Side-chain requirements of a minibinder against a DUF1643 protein

A surface that mixes nonpolar and charged side chains poses a double problem: a binder must cover the nonpolar groups without stranding the charges away from water. The site considered here, on a DUF1643 domain-containing protein from Methylophilaceae, is such a surface, and the binder is a helical minibinder of 65 residues. All structures and binding outcomes described here are computed, not measured.

Target sequence: MIIKQHNTLIQQSEAHFSDCEKYRYWLRRDWDLSLPTISFLMLNPSTADEMQNDPTIERCQRRAIAMGYGSMIIVNLFPFRMTDSRLLNTVENLLGDTDEANSCILNAVQSAAITVCGWGKHPLAAPRAQTVMTLLAQANLQHQVKCLQLNADGSPQHPLYIAYAQQPVPFTIS

Starting binder sequence: PPFDPFEQATPEALFRLFRRLEELGEPELARRFRELLARNPDDELVRILIAIFVDEAIRAAEARQ

Folding the sequences together gives this model.
């Protein structure tokens, strides 16, 4: 496990990687510790780290600021770093360390006032999402789980294309 | 009206905030914000975050007056 920190005049940032750096289990940004924390549960990481955002993380952070949050945690169904999520089905180990992947999700939801799901439409998502939601329910955290909008198949839409004015709504897996 | 960092995240608005911070006796902090902005000229999120922090610094400096 590699923990990387990047602190600037305008934010504190922390990311947790596997030793091989193929997996990102945790990404946290803090910019106003007097305000509550929001978490986002996405499909898988792309290029963001403690120093830089990718388009998804940038959009999530802007949304978090607009909603009045002062910290953001990004966790994923699959911690495997891959820009093209269509290729996730070629990866032999999507979770890396399963206990670490699961514990980071649980810790993010527990630390946050709400957790916004946005993993999108992906054939691998449903079984993993069901496992994660069962873990959250066992910890009595299922009521913190939200989404912005749903796809026709009931999956939570990816936030990149959703207007900043859209407020989170309750979310459950059917 | 309440401070809105999204409205204040233009270069022109930030310049006015930096000048206000300088007038309040914080020229070195204003210089550090100017340098951060200069290193990130096309990053809207950095401008939004600068607006948040510069406003906080202005309010703290005003409280000391």
């Amino acid at each position: 496990m590699i923990i990387k920190q990047h602190n600037t005049l305008i934010q504190q940032s922390e990311a947790h990687f596997s030793d091989c750096e193929k997996y990102r289990y945790w990404l946290r940004r803090d910019w106003d510790l007097s305000l509550p924390t929001i978490s986002f549960l996405m499909l898988n990481p792309s290029t963001a780290d403690e120093m830089q955002n990718d388009p998804t993380i940038e959009r999530c952070q802007r949304r978090a600021i607009a909603m009045g949050y002062g910290s953001m945690i990004i966790v994923n169904l699959f911690p495997f770093r891959m820009t093209d999520s269509r290729l996730l089905n070629t990866v032999e180990n999507l979770l890396g360390d399963t206990d670490e992947a699961n514990s980071c999700i649980l810790n993010a939801v527990q630390s946050a006032a709400i957790t916004v799901c946005g993993w999108g439409k992906h054939p691998l998502a449903a079984p993993r999402a069901q496992t994660v939601m069962t873990l959250l329910a066992q910890a009595n955290l299922q009521h913190q789980v939200k989404c912005l909008q749903l796809n026709a198949d009931g999956s939570p839409q990816h936030p990149l294309y959703i207007a900043y004015a859209q407020q989170p709504v309750p979310f459950t897996i059917s | 009206p309440p401070f809105d960092p999204f409205e204040q995240a233009t270069p022109e608005a930030l310049f006015r905030l930096f000048r206000r911070l300088e007038e309040l006796g914080e020229p070195e902090l204003a210089r550090r914000f100017r340098e951060l902005l200069a290193r990130n000229p096309d990053d809207e999120l950095v401008r939004i975050l600068i607006a948040i922090f510069v406003d906080e610094a202005i309010r703290a400096a005003e409280a000391r007056q």

On the target, loop residues Leu9, Ile10 and Trp31 form a nonpolar patch, with Asp32 beside it, while a helix presents Glu58, Gln61, Arg62, Ile65 and Ala66. The binder initially engages the site through its second and third helices and an N-terminal loop. Each trial is compared with the parent, the best design up to that point.

(1) Arginine 32, in the binder's second helix, is mutated to tryptophan. In the parent it lies against the target's Leu9. The predicted effect on binding is a large reduction. The variant cannot be placed reliably on the target, so there are no new contacts to interpret. One possibility is that the rigid indole does not fit where a flexible side chain does. Arg32 stays.

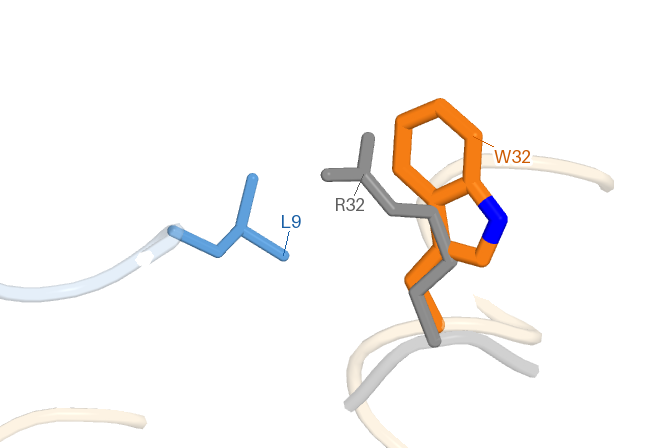
Binder arginine 32 to tryptophan near the target's Leu9, with the old side chain in gray, the new one in orange and target residues in blue. In every panel, a dashed line is a polar contact in that particular model; only those that persist from model to model count as bonds in the text.

(2) Phenylalanine 6, in the binder's N-terminal loop, is mutated to valine. Its ring rests on Ile65 and Ala66 of the target helix. The model indicates a weaker interface. Val6 makes no lasting contact with the target, and although the binder's Phe53 now meets the target's Gln11, this does not compensate. Valine is nonpolar but probably too short to reach the helix from the loop. Phe6 is kept.

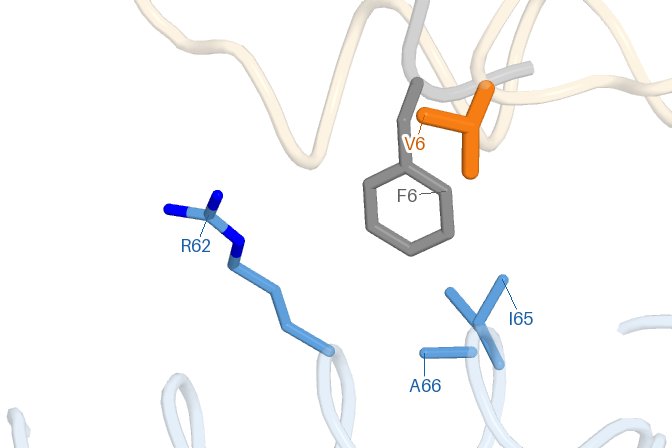
Binder phenylalanine 6 to valine, with the target's Arg62, Ile65 and Ala66.

(3) Phenylalanine 6 is next mutated to alanine, replacing the ring that covers the target's Ile65 and Ala66 with a methyl group. The mutation is predicted to be strongly affinity-reducing, and no dependable binding geometry emerges. Since the penalty grows as the side chain shrinks, the likely explanation is that this end of the interface needs a large nonpolar group to anchor it. The parent is unchanged.

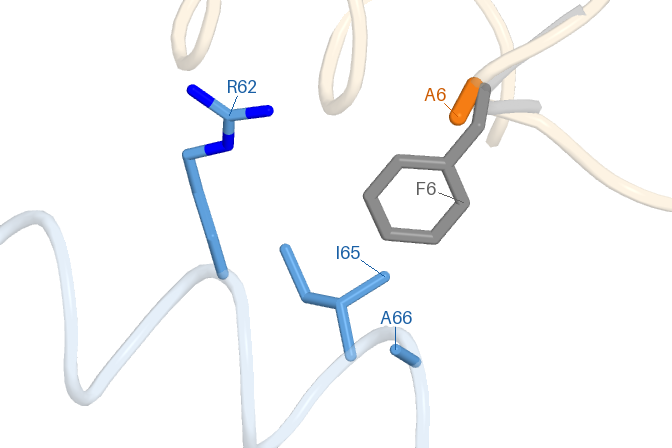
Binder phenylalanine 6 to alanine, with the target's Arg62, Ile65 and Ala66.

(4) Glutamate 56, in the binder's third helix, is mutated to arginine. The glutamate has no persistent partner on the target. Against the parent, predicted binding is much stronger. Arg56 forms a salt bridge with the target's Asp32 and a hydrogen bond to the backbone of Trp31, while the binder's Leu49 gains contact with Ile65. The charge reversal plausibly replaces an acid poorly suited to the neighborhood of Asp32 with a long, complementary hydrogen-bond donor. This variant becomes the parent.

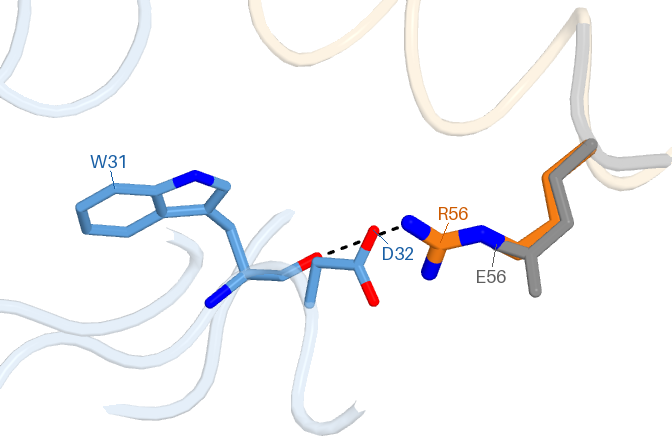
Binder glutamate 56 to arginine, with the target's Trp31 and Asp32.

(5) Arginine 32 of the binder, which leans on the target's Leu9, is mutated to glutamine. Computed binding remains comparable. Gln32 only grazes Leu9, suggesting that neither close packing nor a positive charge is essential here. The earlier result with tryptophan is therefore more likely a matter of bulk or shape than of losing arginine. The parent retains Arg32.

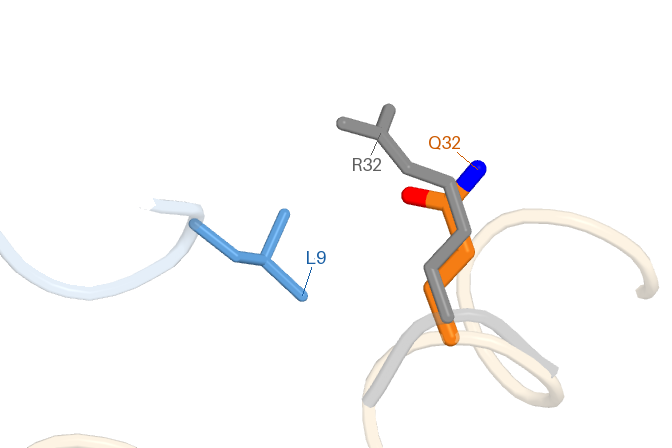
Binder arginine 32 to glutamine, beside the target's Leu9.

(6) Arginine 56 of the binder is mutated to methionine. The arginine pairs with the target's Asp32 and donates a hydrogen bond to the Trp31 backbone. Modeling suggests that the binder loses affinity. Met56 merely brushes these residues, and the binder's Leu49 loses its contact with Ile65. Methionine is long and flexible but lacks both charge and a side-chain donor, so arginine's advantage appears to lie in its guanidinium group. Arg56 is retained.

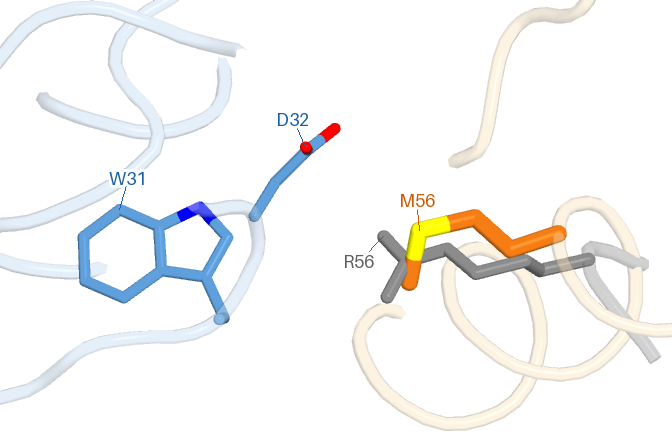
Binder arginine 56 to methionine, with the target's Trp31 and Asp32.

(7) Isoleucine 50, in the binder's third helix, is mutated to arginine. The isoleucine makes only marginal contact with the target's Ile10. The mutation greatly reduces predicted binding and leaves the placement of the binder uncertain. So slight an original contact does not explain the result. A long, charged side chain may be hard to accommodate beside Ile10, or it may disturb packing within the binder. Ile50 stays.

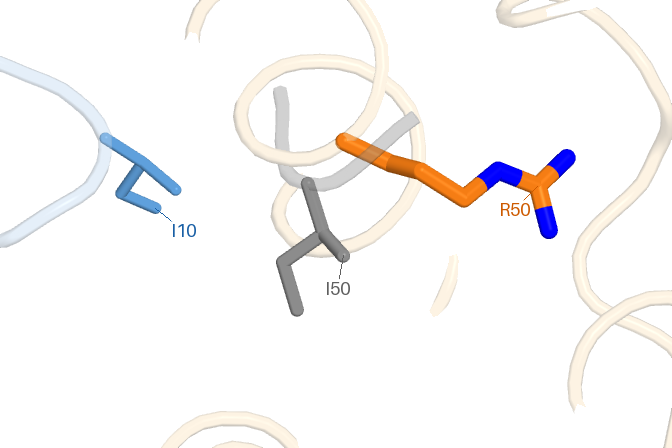
Binder isoleucine 50 to arginine near the target's Ile10, with the variant superimposed on the parent's pose.

(8) Phenylalanine 53, also in the binder's third helix, is mutated to arginine. In the parent its ring contacts the target's Leu9, Ile10 and Trp31. According to the model, the interface is strengthened. Arg53 stays against Ile10 and donates a hydrogen bond to the backbone of Leu9, probably because its aliphatic stem can cover nonpolar surface while its tip reaches a carbonyl. Other contacts shift as well. The binder's Glu44 now lies against the target's Arg62 and its Ile52 against Asp32, while Leu45 leaves Arg62, Leu49 leaves Ile65, and Arg56 loses its hydrogen bond to Trp31. The gain may thus reflect this rearrangement as well as the new bond. The variant, carrying Arg53 and Arg56, becomes the parent.

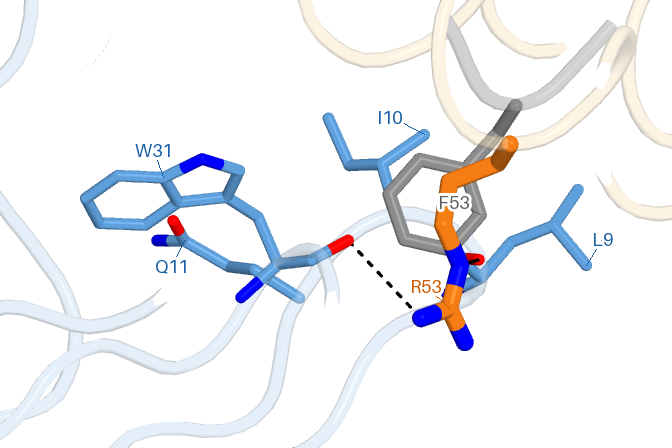
Binder phenylalanine 53 to arginine, with the target's Leu9, Ile10, Gln11 and Trp31.

(9) Leucine 36, in the binder's second helix, is mutated to methionine. The leucine sits against the target's Ile10. The mutation is predicted to be affinity-neutral. Met36 reaches Leu9 as well as Ile10, but the wider contact brings no clear benefit, perhaps because other binder residues already cover this patch. Leu36 is kept.

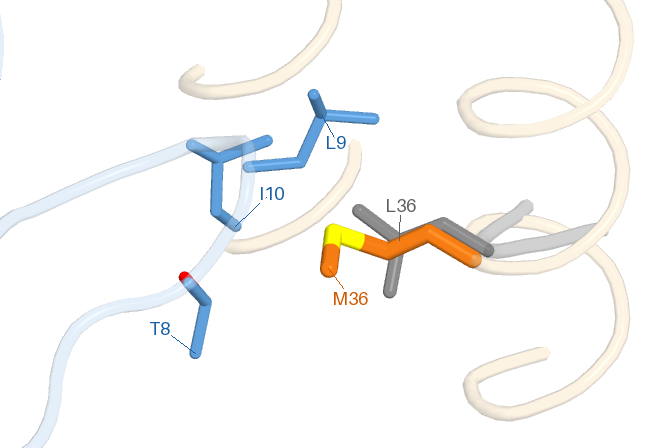
Binder leucine 36 to methionine, with the target's Thr8, Leu9 and Ile10.

(10) Phenylalanine 15, in the binder's first helix, is mutated to aspartate. The ring has no sustained contact with the target. Variant and parent are about equivalent in predicted binding. Asp15 also stays clear of the target, which probably explains why so drastic a chemical change has so little effect, although it does not establish that the binder's own stability is unaffected. Phe15 remains.

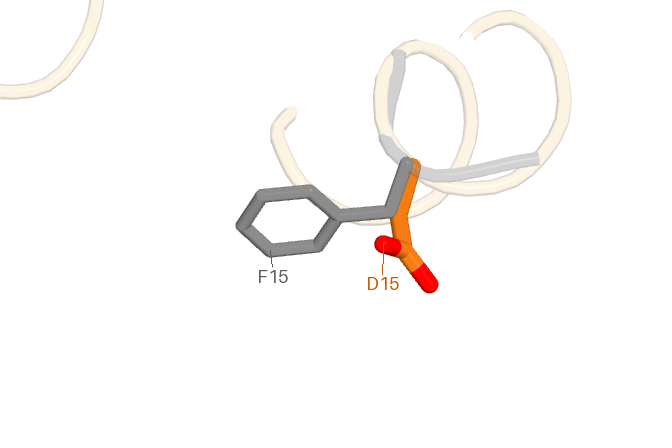
Binder phenylalanine 15 to aspartate, with no target residue near enough to be drawn.

(11) Arginine 32 to glutamine is tried again, now in the parent carrying Arg53, where the binder's Arg32 still rests on the target's Leu9. Modeled binding stays much the same. Gln32 again touches Leu9 only lightly, so the tolerance for glutamine appears to survive the rearrangement of the interface. The mutation is not carried forward.

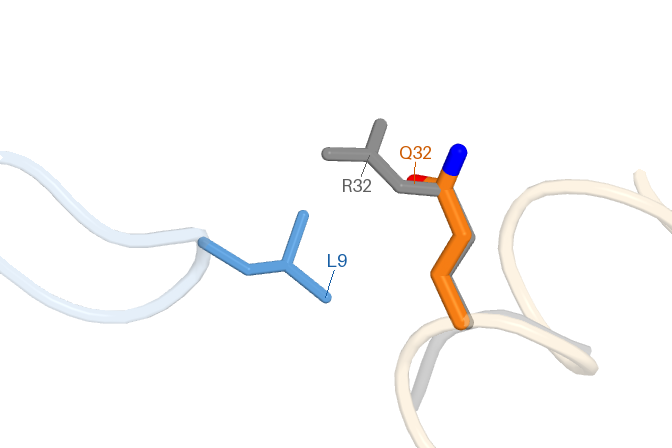
Binder arginine 32 to glutamine in the Arg53 background, beside the target's Leu9.

(12) Threonine 10, in a loop of the binder, is mutated to serine. The threonine does not regularly meet the target. The binder is predicted to retain its affinity. Ser10 likewise has no partner, and removing a methyl group outside the interface while keeping the hydroxyl presumably changes little. Thr10 stays.

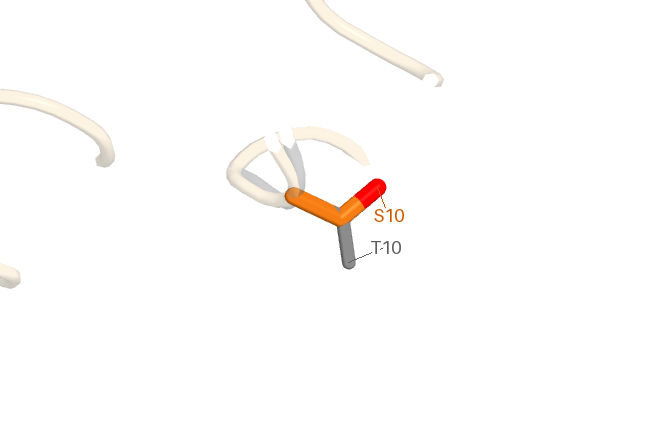
Binder threonine 10 to serine, with no target residue within drawing range.

(13) Leucine 36 of the binder, in contact with the target's Ile10, is mutated to arginine. This does essentially nothing to predicted binding. Arg36 maintains the contact, presumably through its methylene groups, with the charge left in water. Positions 36 and 50 both border Ile10 yet respond very differently to arginine, which suggests that position 36 is the less confined. The parent is unchanged.

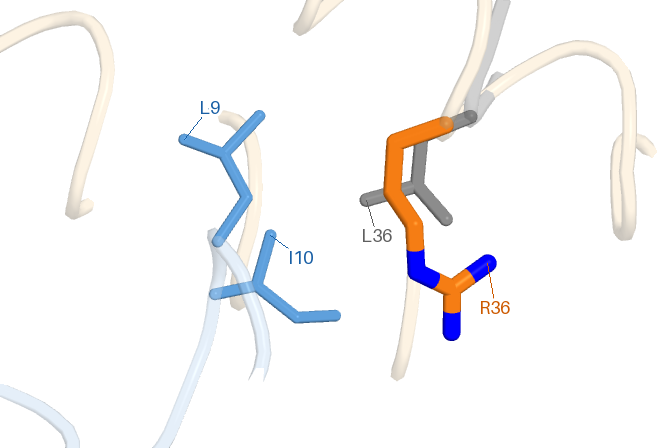
Binder leucine 36 to arginine, with the target's Leu9 and Ile10.

(14) Leucine 36 is then mutated to alanine, shortening the binder side chain that meets the target's Ile10. In the model, the interface is about as strong as before, even though Ala36 no longer holds any contact with the target. Together with methionine and arginine, this implies that the contact at position 36 contributes little. Leu36 remains in the parent.

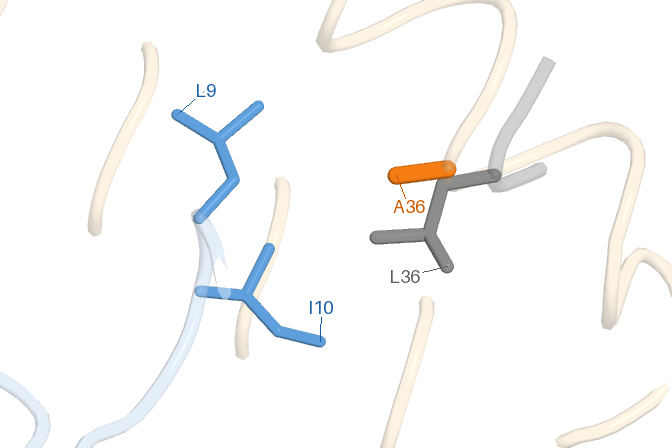
Binder leucine 36 to alanine, with the target's Leu9 and Ile10.

(15) Arginine 32 of the binder, lying along the target's Leu9, is mutated to isoleucine. The prediction classes this mutation as affinity-neutral. Ile32 scarcely reaches Leu9, which the binder's Arg53 now leans against, while Val46 loses contact with the target's Ile10 and Ile52 with Asp32. Position 32 appears to accept polar and nonpolar side chains of moderate size, with tryptophan the only poorly tolerated residue tested. Arg32 is kept.

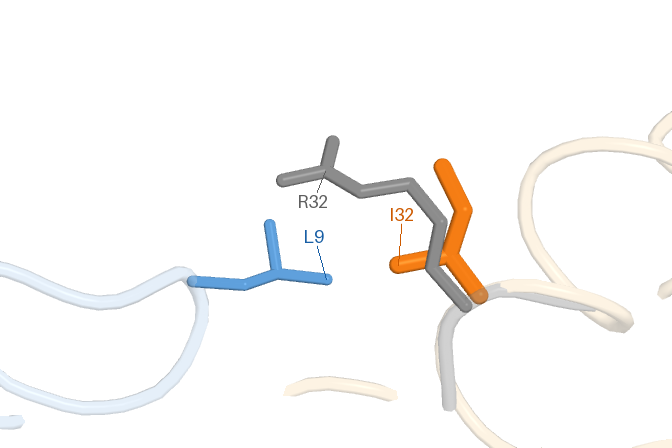
Binder arginine 32 to isoleucine, beside the target's Leu9.

(16) Leucine 49, in the binder's third helix, is mutated to methionine. The leucine fits against the target's Ile10 and Trp31. Relative to the parent, predicted binding is weaker. Met49 keeps Ile10 but exchanges Trp31 for Gln11. The branched leucine probably fills the space beside the indole better than an unbranched chain does, so hydrophobicity alone seems insufficient here. Leu49 is retained.

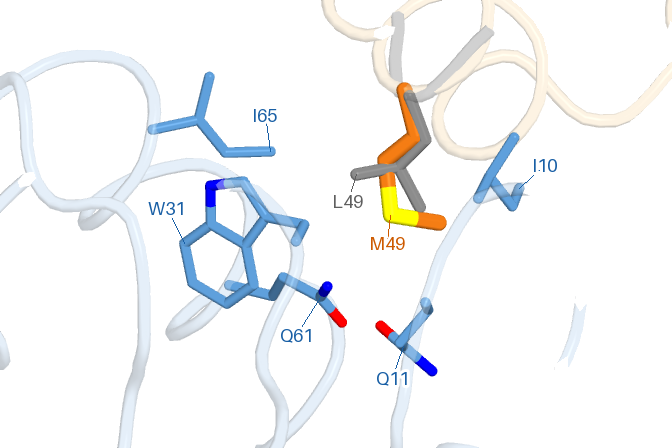
Binder leucine 49 to methionine, with the target's Ile10, Gln11, Trp31, Gln61 and Ile65.

The best design overall is that of trial 8, which combines glutamate 56 to arginine with phenylalanine 53 to arginine. Its interface is modeled with confidence, and its predicted binding is far better than that of the starting design.

Final binder sequence: PPFDPFEQATPEALFRLFRRLEELGEPELARRFRELLARNPDDELVRILIAIRVDRAIRAAEARQ

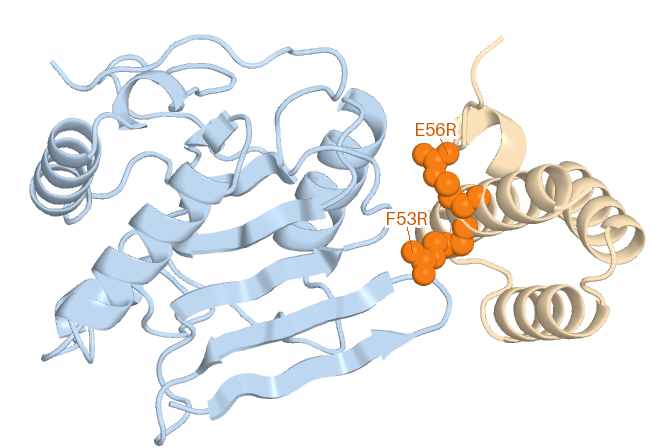
The final complex, with the target in pale blue, the binder in pale orange and the side chains that differ from the start as orange spheres.

For this target, the predictions favor a well-fitted nonpolar center bordered by long, basic side chains. On the binder, they favor a large nonpolar ring at position 6 over the target's Ile65 and Ala66, and leucine at 49 against Ile10 and Trp31. They also favor arginine at 53, which covers Ile10 and bonds to the Leu9 backbone, and arginine at 56, which pairs with Asp32.

The binder's Phe33, Leu45, Val46, Ile48 and Ile52 complete the modeled packing, and Glu44 forms a salt bridge with the target's Arg62, but none is tested by mutation. Nor is the binder's Asp43, which remains close to the like charge of Glu58. Binder positions 32 and 36 tolerate varied chemistry, and the mutations at 10 and 15 have little predicted effect. The predictions disfavor small side chains at 6, tryptophan at 32, methionine at 49, arginine in place of isoleucine at 50, and glutamate or methionine at 56.